Edits to a minibinder against a Sulfurisphaera tokodaii protein

A phenylalanine on a helix, beside the edge of a β-strand, marks this site on the putative pterin-4-alpha-carbinolamine dehydratase of Sulfurisphaera tokodaii. All structures and outcomes described here come from computation, not measurement.

Target sequence: MKKLTEKEIREELNKMKGWSLKGNVIEKTFLFHDFKEAVNFLNKVQPIADSMNHHPDVCIYYNKVIVQLTTHDAGGITDLDVELAKKIDELLT

Starting binder, 67 residues: SSFSISFEAMRLPGGRFRFRLSLERGPSRFRIIVEAENEEQAEEVERLLEEFMRQQRERARERAARQ

Modelled complex:
Amino acid sequence: MKKLTEKEIREELNKMKGWSLKGNVIEKTFLFHDFKEAVNFLNKVQPIADSMNHHPDVCIYYNKVIVQLTTHDAGGITDLDVELAKKIDELLT
Amino acid sequence: SSFSISFEAMRLPGGRFRFRLSLERGPSRFRIIVEAENEEQAEEVERLLEEFMRQQRERARERAARQ
Repeated sequence: MKKLTEKEIREELNKMKGWSLKGNVIEKTFLFHDFKEAVNFLNKVQPIADSMNHHPDVCIYYNKVIVQLTTHDAGGITDLDVELAKKIDELLT
Repeated sequence: SSFSISFEAMRLPGGRFRFRLSLERGPSRFRIIVEAENEEQAEEVERLLEEFMRQQRERARERAARQ
């Protein structure tokens, strides 16, 4: 686990779509057809997060899912946050 | 490691609802907040979140049985 500098975070996010740095988290908003599909997304995220022992914070407004990633123990964003963001994106391709 | 689920439902102003769900496994926590705009959405949200929680408890039991 390596805490990233702001420059390193921006470099990683430039390689991705829809993730932005907001304070001490990286965040992406996902839109689904309805709430059932938002729950299906959670079901797919959960085993990945469990395997990494690293979980997002999630806010759901029916079909809109806001995912935030940070590493509290490191006081910032780490390579685990970026790795989890990449794996989450892969669920939708 | 230990596994726990906490769940809270709250009525908000304007007929909206908030559901707060936390799944904890050791030091890791999956925090989920869901907002519903009305009672019809809230009933659907509650049903689907209850099913989600049931599945997570089943998965936790399966993990514990393998250990």

The binder's third strand pairs with the target backbone at Val58 and Ile60, while its helix covers that phenylalanine, Phe35, and runs toward target Asp50. Each mutant is made from the best design so far and compared with it.

Mutant 1. Asparagine is in place of binder Val34, a third-strand residue that rests against target Phe35 and Ile60. The edit is predicted to be strongly unfavorable. No reliable binding arrangement emerges, probably because a polar amide is costly to bury between hydrophobic side chains.

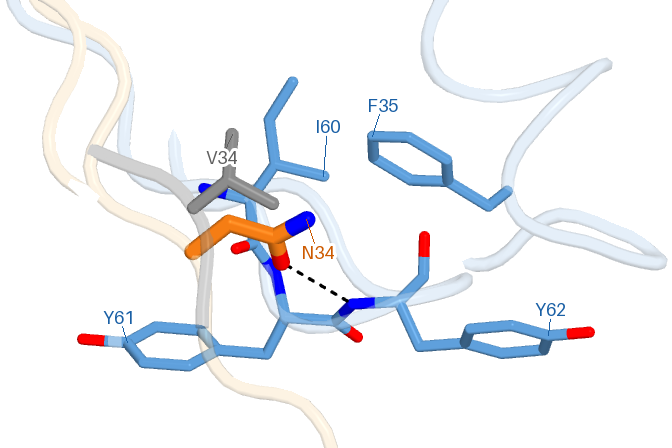
Asparagine (orange) in place of binder Val34 (gray), with target Phe35, Ile60, Tyr61 and Tyr62 (blue). Only one of the repeated predictions is pictured each time, with dashes for its possible hydrogen bonds; the text counts only contacts that most of the models share.

Mutant 2. Phenylalanine is in place of Gln41, which lies against target Tyr62 from the binder helix. This binder is predicted to underperform the best design so far. The ring still meets Tyr62, but hydrogen bonds from binder Glu44 to Tyr62 and binder Ser28 to target His55 disappear, which may explain the decline.

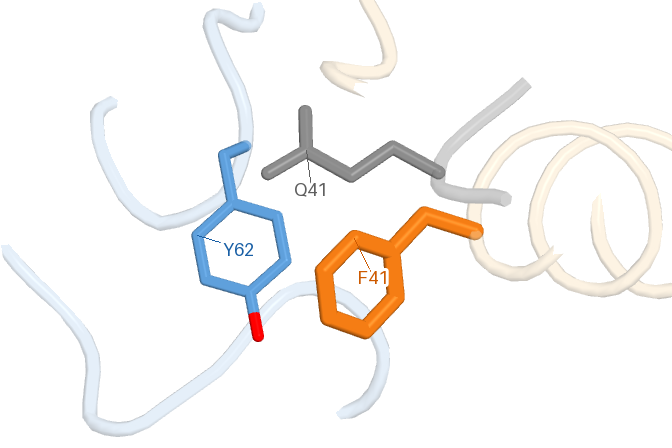
Phenylalanine in place of binder Gln41, with target Tyr62.

Mutant 3. Proline is in place of binder Val34, the strand residue touching target Phe35 and Ile60. The prediction is a severe impairment, and the binder cannot be placed with confidence. Proline lacks an amide hydrogen and restricts the backbone, so it likely distorts the pairing strand.

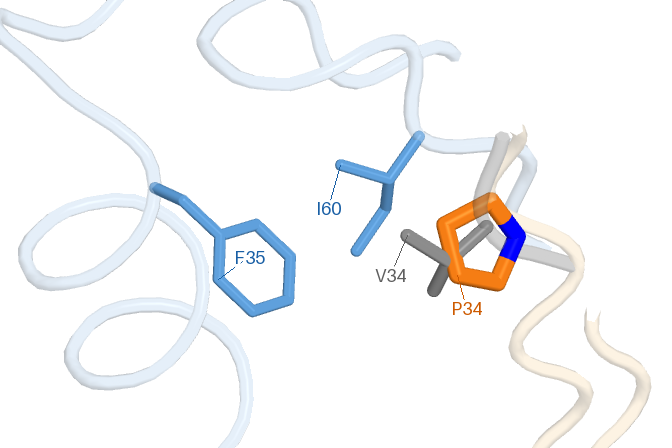
Proline in place of binder Val34, with the mutant laid onto the earlier design's pose beside target Phe35 and Ile60.

Mutant 4. Threonine is in place of binder Ile33, which touches target Cys59 and forms backbone hydrogen bonds with target Val58 and Ile60. With this edit, the binder's hold is expected to tighten, and it is carried forward. The backbone bonds persist without the Cys59 contact, and binder Gln56 and Arg59 gain hydrogen bonds to target Asn43. Threonine may suit because it adds polarity while keeping the β-branching that strands favor.

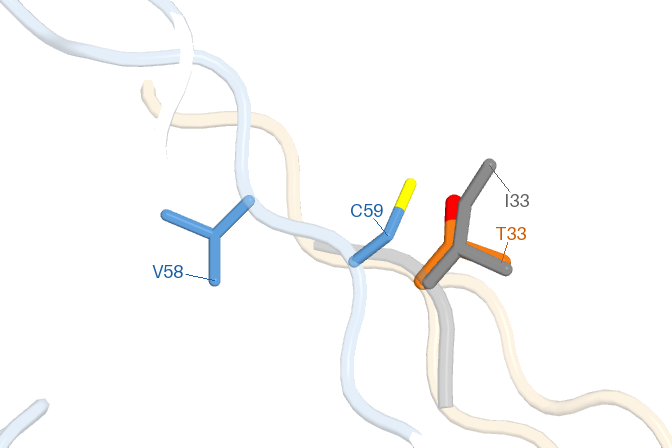
Threonine in place of binder Ile33, with target Val58 and Cys59.

Mutant 5. The binder has glutamate in place of Arg31, alanine in place of Val34, glycine in place of Glu35 and leucine in place of Glu44. On the target, the old side chains respectively form a salt bridge with Asp57, touch Phe35 and Ile60, touch Tyr61, and hydrogen-bond to Tyr62. Predicted binding trails the best design so far by a wide margin, with no dependable pose. Repulsion from Asp57, reduced packing and a more flexible strand could all contribute.

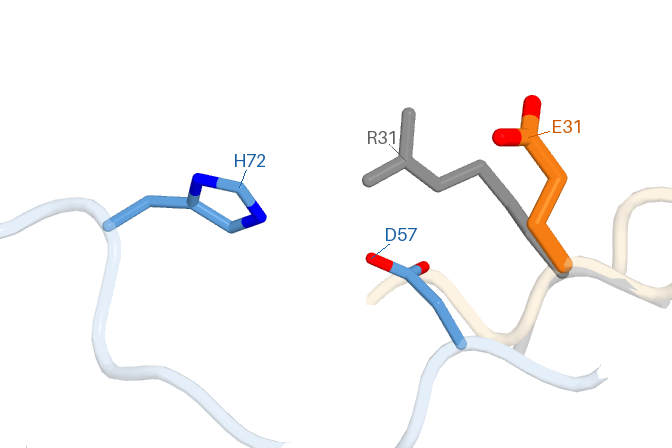
Glutamate in place of binder Arg31, with target Asp57 and His72.

Mutant 6. The binder has isoleucine in place of Leu23, serine in place of Thr33, valine in place of Leu48 and alanine in place of Leu49. Leu23 grazes target Gln46 from the second strand, and Thr33 pairs with the target strand. Both helix leucines touch target Phe35, with Leu48 also reaching target Lys36. Computed binding goes down sharply. Ser33 keeps the pairing and Val48 meets target Phe35 and Val39, but Ile23 and Ala49 make no lasting contact. Thinner packing around Phe35 is a plausible cause.

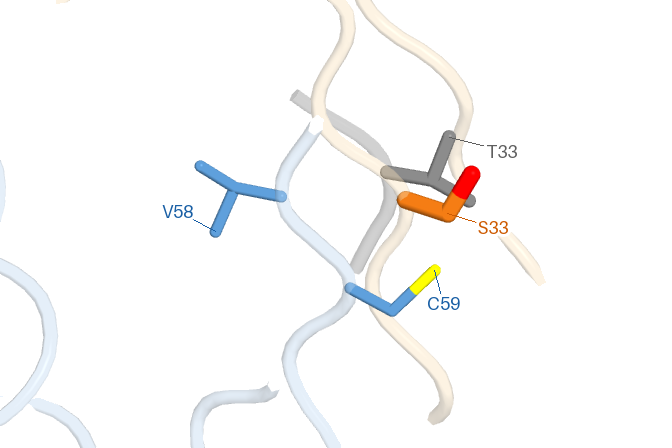
Serine in place of binder Thr33, with target Val58 and Cys59.

Mutant 7. Tyrosine is in place of binder Glu44, a helix residue that lies against target Tyr62 and hydrogen-bonds to it. The modelled effect is highly unfavorable. The new ring instead meets target Lys36 and Val39, and binder Gln41 also leaves Tyr62. Together with a new bond from binder Arg29 to target His72, this suggests that the binder shifts to accommodate the ring.

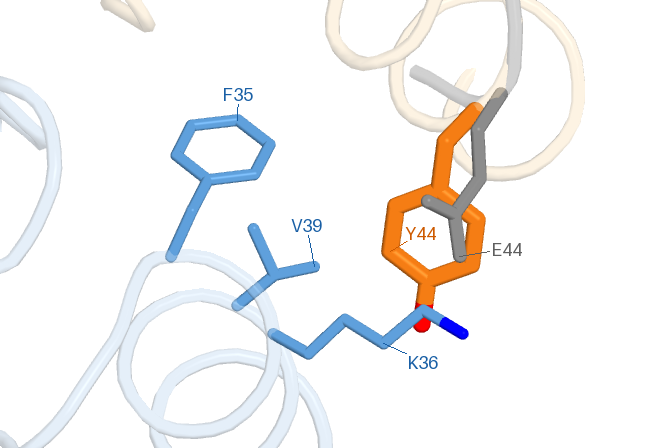
Tyrosine in place of binder Glu44, with the old binder laid onto the new pose beside target Phe35, Lys36 and Val39.

Mutant 8. The binder has histidine in place of Arg31, asparagine in place of both Gln41 and Gln56, and glutamate in place of Phe52. Arg31 pairs with target Asp57, Gln41 touches target Tyr62, Gln56 bonds to target Asn43 and Gln46, and Phe52 covers target Val39, Leu42 and Asn43. This binder is predicted to fall far short of the best design so far, and its placement is uncertain. Putting a charge against the hydrophobic Val39 and Leu42 may be costly, though no edit is isolated.

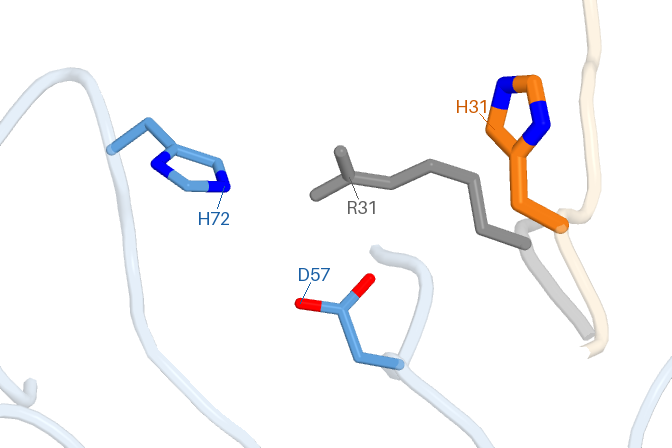
Histidine in place of binder Arg31, with target Asp57 and His72.

Mutant 9. Valine is in place of binder Leu48, which touches target Phe35 and Lys36. A large impairment is predicted. Valine keeps Phe35 but trades Lys36 for target Val39, and its shorter reach and poorer fit to a helix probably both matter. This edit alone could account for the outcome of mutant 6.

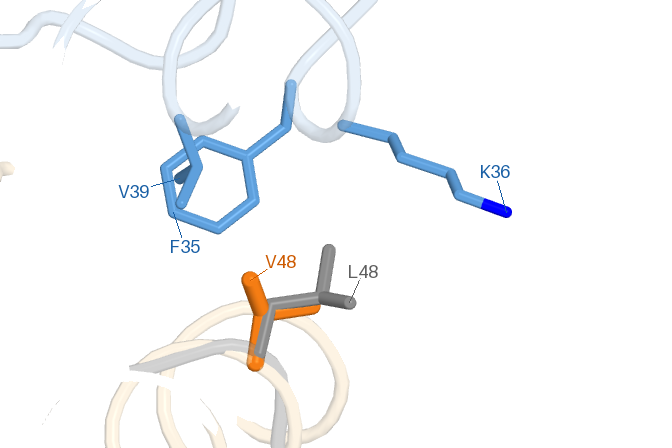
Valine in place of binder Leu48, with target Phe35, Lys36 and Val39.

Mutant 10. Tryptophan is in place of binder Phe30, a third-strand residue set among target Gln46, His55, Pro56 and Val58. With tryptophan present, the modelled hold tightens, and the edit is kept alongside Thr33. The larger ring gives up Val58, adds target Leu42 and Val45, and hydrogen-bonds to the Pro56 backbone. It likely fills the pocket better while supplying a donor that phenylalanine lacks.

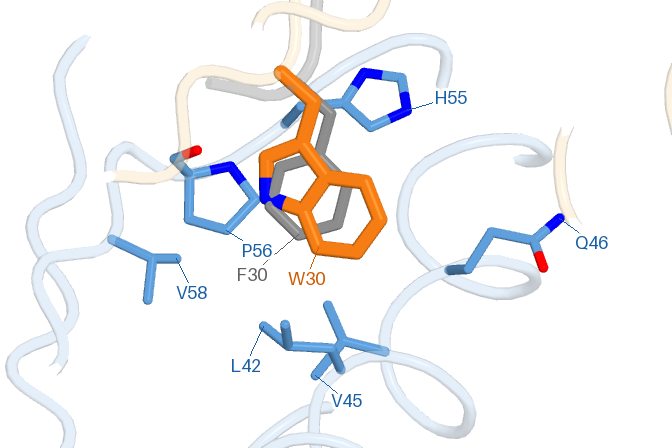
Tryptophan in place of binder Phe30, with target Leu42, Val45, Gln46, His55, Pro56 and Val58.

Mutant 11. Glutamate is in place of binder Gln55, a helix residue that only brushes target Asn43. Predicted binding resembles that of the best design so far, which stays unchanged. Glutamate makes the same marginal contact, so its charge probably remains in solvent.

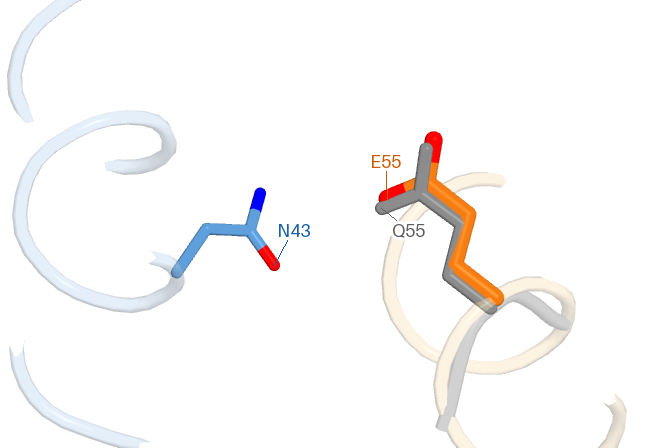
Glutamate in place of binder Gln55, with target Asn43.

Mutant 12. Asparagine is in place of binder Ser2, a loop residue with no stable target contact. Computed binding stays put, and the edit is not kept. Asparagine also stays clear of the target, so this polar exchange presumably has little to act on.

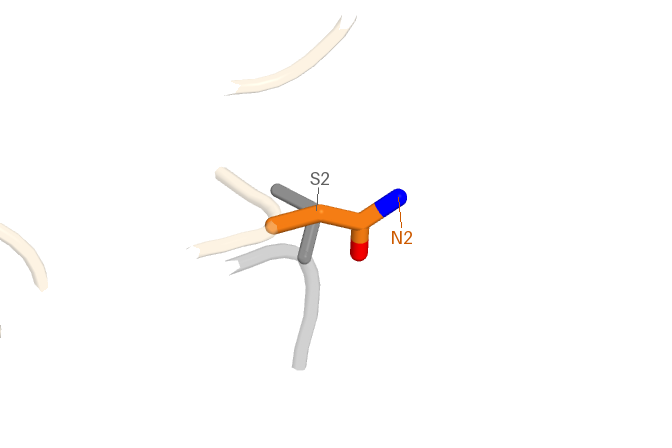
Asparagine in place of binder Ser2, with no target residue near enough to draw.

Mutant 13. Tryptophan is in place of binder Leu49, one of the helix residues against target Phe35. The edit is predicted to be very unfavorable. The ring moves onto target Leu42, which binder Trp30 no longer touches, and the salt bridges to target Asp50 and Asp57 are lost. The added bulk appears to crowd a space that is already filled.

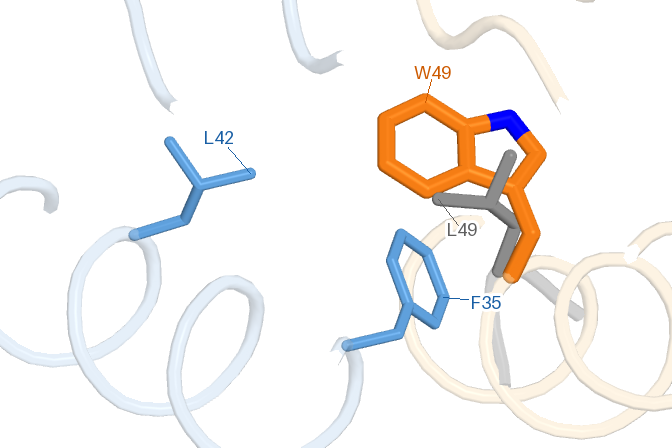
Tryptophan in place of binder Leu49, with target Phe35 and Leu42.

Mutant 14. The binder has phenylalanine in place of Trp30, leucine in place of Arg31, isoleucine in place of Val45 and alanine in place of Leu48. Trp30 fills the pocket by target Pro56, Arg31 engages target Asp57 and His72, and the other two touch target Phe35. In the prediction, this binder greatly underperforms the best design so far. Its side chains lose the bonds to Pro56, Asp57 and His72, and Ala48 falls short of target Lys36. Undoing mutant 10 probably contributes, but the shares of the edits are unresolved.

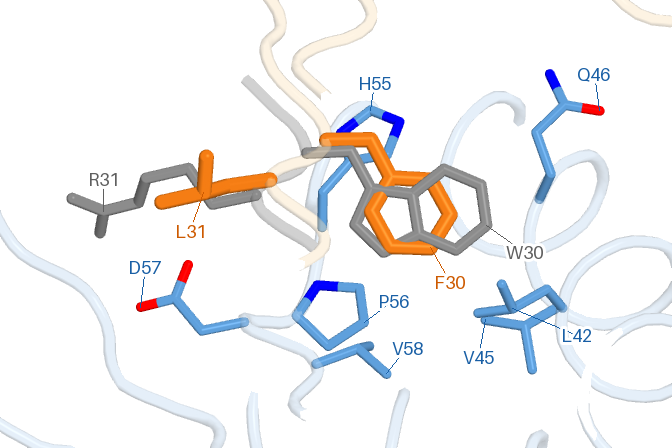
Phenylalanine and leucine in place of binder Trp30 and Arg31, with target Leu42, Val45, Gln46, His55, Pro56, Asp57 and Val58.

Mutant 15. Valine is in place of binder Ile32, which reaches from the third strand to target Leu42. The computed result is a major impairment. Valine touches target Val58 instead, and binder Arg59 loses its hydrogen bonds to target Asn43 and Gln46. Isoleucine's extra carbon seems necessary to span the gap to the target helix.

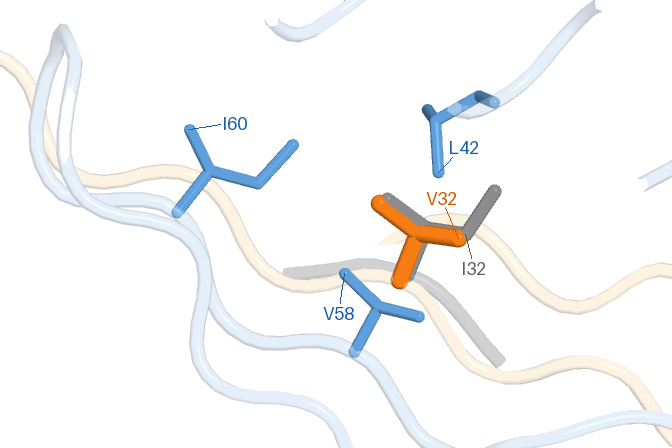
Valine in place of binder Ile32, with target Leu42, Val58 and Ile60.

Mutant 16. Histidine is in place of binder Arg59, a helix residue hydrogen-bonded to target Asn43 and Gln46. With histidine present, the hold is expected to stay about the same, and arginine is retained. Histidine only skims Gln46 and makes neither bond, suggesting that these bonds add little over contact with water.

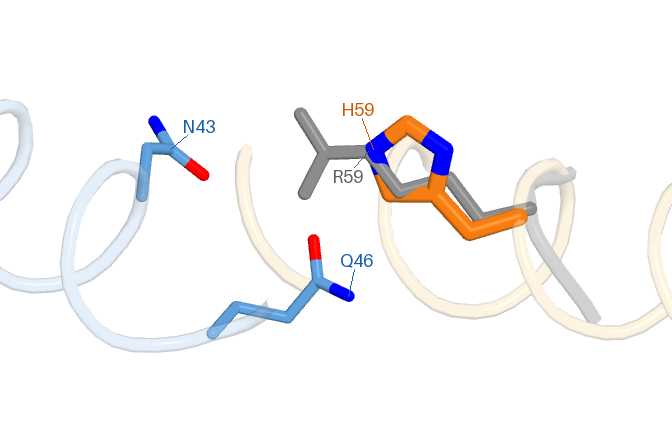
Histidine in place of binder Arg59, with target Asn43 and Gln46.

Mutant 17. Tyrosine is in place of binder Arg25, which forms a salt bridge from the second strand to target Asp50. Predicted binding trails that of the best design so far. Tyrosine hydrogen-bonds to target Gln46 and leans on target His55, but these contacts apparently do not make up for the charge pair.

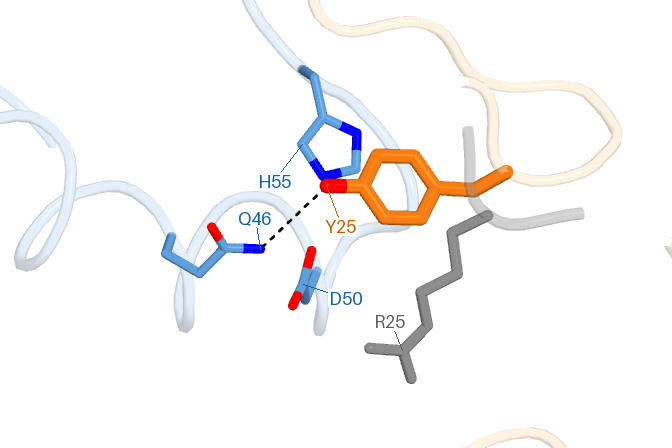
Tyrosine in place of binder Arg25, with target Gln46, Asp50 and His55.

Mutant 18. The binder has lysine in place of Arg29, alanine in place of both Val34 and Val45, and valine in place of Glu44. Arg29 grazes target His55, Glu44 bonds to target Tyr62, and both old valines touch target Phe35, with Val34 also meeting target Ile60. Modelled binding drops steeply. Lys29 still grazes His55 and both alanines reach Phe35, but Ala34 misses Ile60 and Val44 has no persistent contact. These losses may act together.

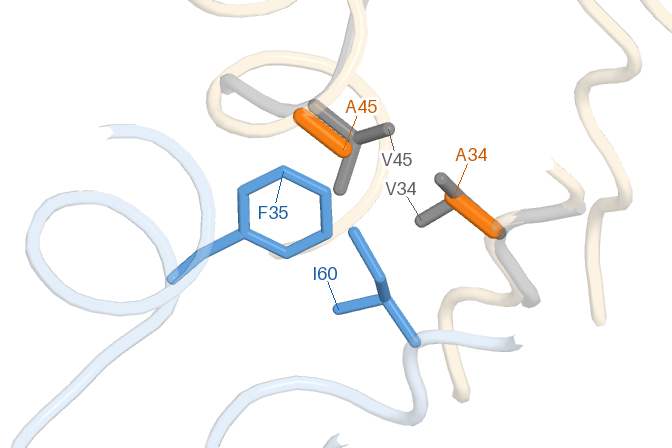
Alanine in place of binder Val34 and Val45, with target Phe35 and Ile60.

Mutant 19. The binder has tyrosine in place of Glu35, glutamate in place of Gln55, methionine in place of Gln56 and arginine in place of Glu58. Glu35 pairs with the target backbone at Ile60 and touches target Tyr61. On the binder helix, Gln55 brushes target Asn43, Gln56 bonds to target Gln46, and Glu58 has no regular target partner. The combination is predicted to be favorable, and all four edits are kept. Tyr35 preserves the old contacts and adds target Cys59, Met56 lies against Gln46 without the hydrogen bond, and Glu55 and Arg58 remain peripheral. Better packing by tyrosine or methionine is plausible, but only Glu55 has been tried alone, with no clear effect.

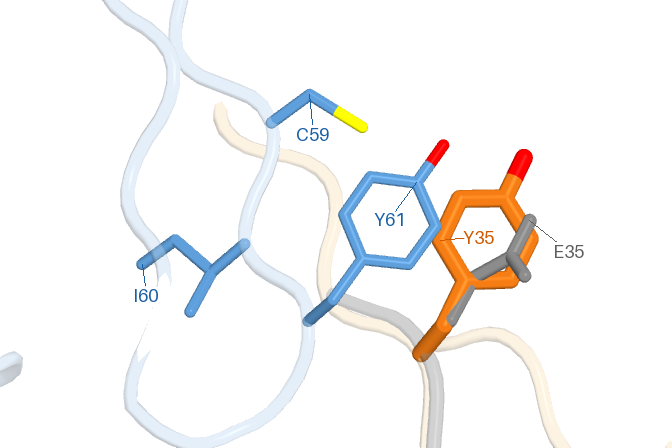
Tyrosine in place of binder Glu35, with target Cys59, Ile60 and Tyr61.

The best design overall is mutant 19, which carries Trp30, Thr33, Tyr35, Glu55, Met56 and Arg58. Its interface is modelled with confidence, and it is predicted to bind far better than the starting binder.

Final sequence: SSFSISFEAMRLPGGRFRFRLSLERGPSRWRITVYAENEEQAEEVERLLEEFMREMRRRARERAARQ

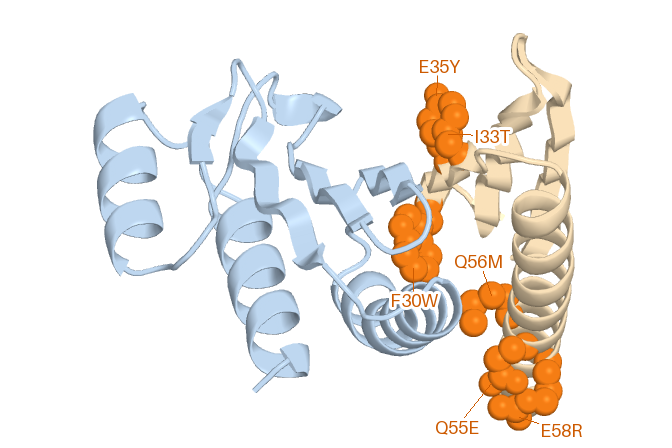
The final complex, with the target pale blue, the binder pale orange and side chains that differ from the start as orange spheres.

The predictions favor a binder whose strand pairs with target Val58 and Ile60, backed by closely fitted hydrophobic side chains. On the binder, that means tryptophan at 30 for the pocket by target Pro56, isoleucine at 32 to reach target Leu42, and valine at 34 with leucines at 48 and 49 around target Phe35. Binder Val45 and Phe52 complete this surface, though neither is tested alone.

Around this core, the predictions favor binder Thr33 in the strand, Arg25 opposite target Asp50, and the polar Gln41 and Glu44 beside target Tyr62. Support for binder Arg31 opposite target Asp57, and for binder Tyr35 and Met56, comes only from combined edits. Binder positions 2, 55 and 59 tolerate the substitutions tried. The changes to avoid in the binder are asparagine or proline at 34, shorter side chains at 32 or 48, and aromatic rings like those tried at 25, 41, 44 and 49.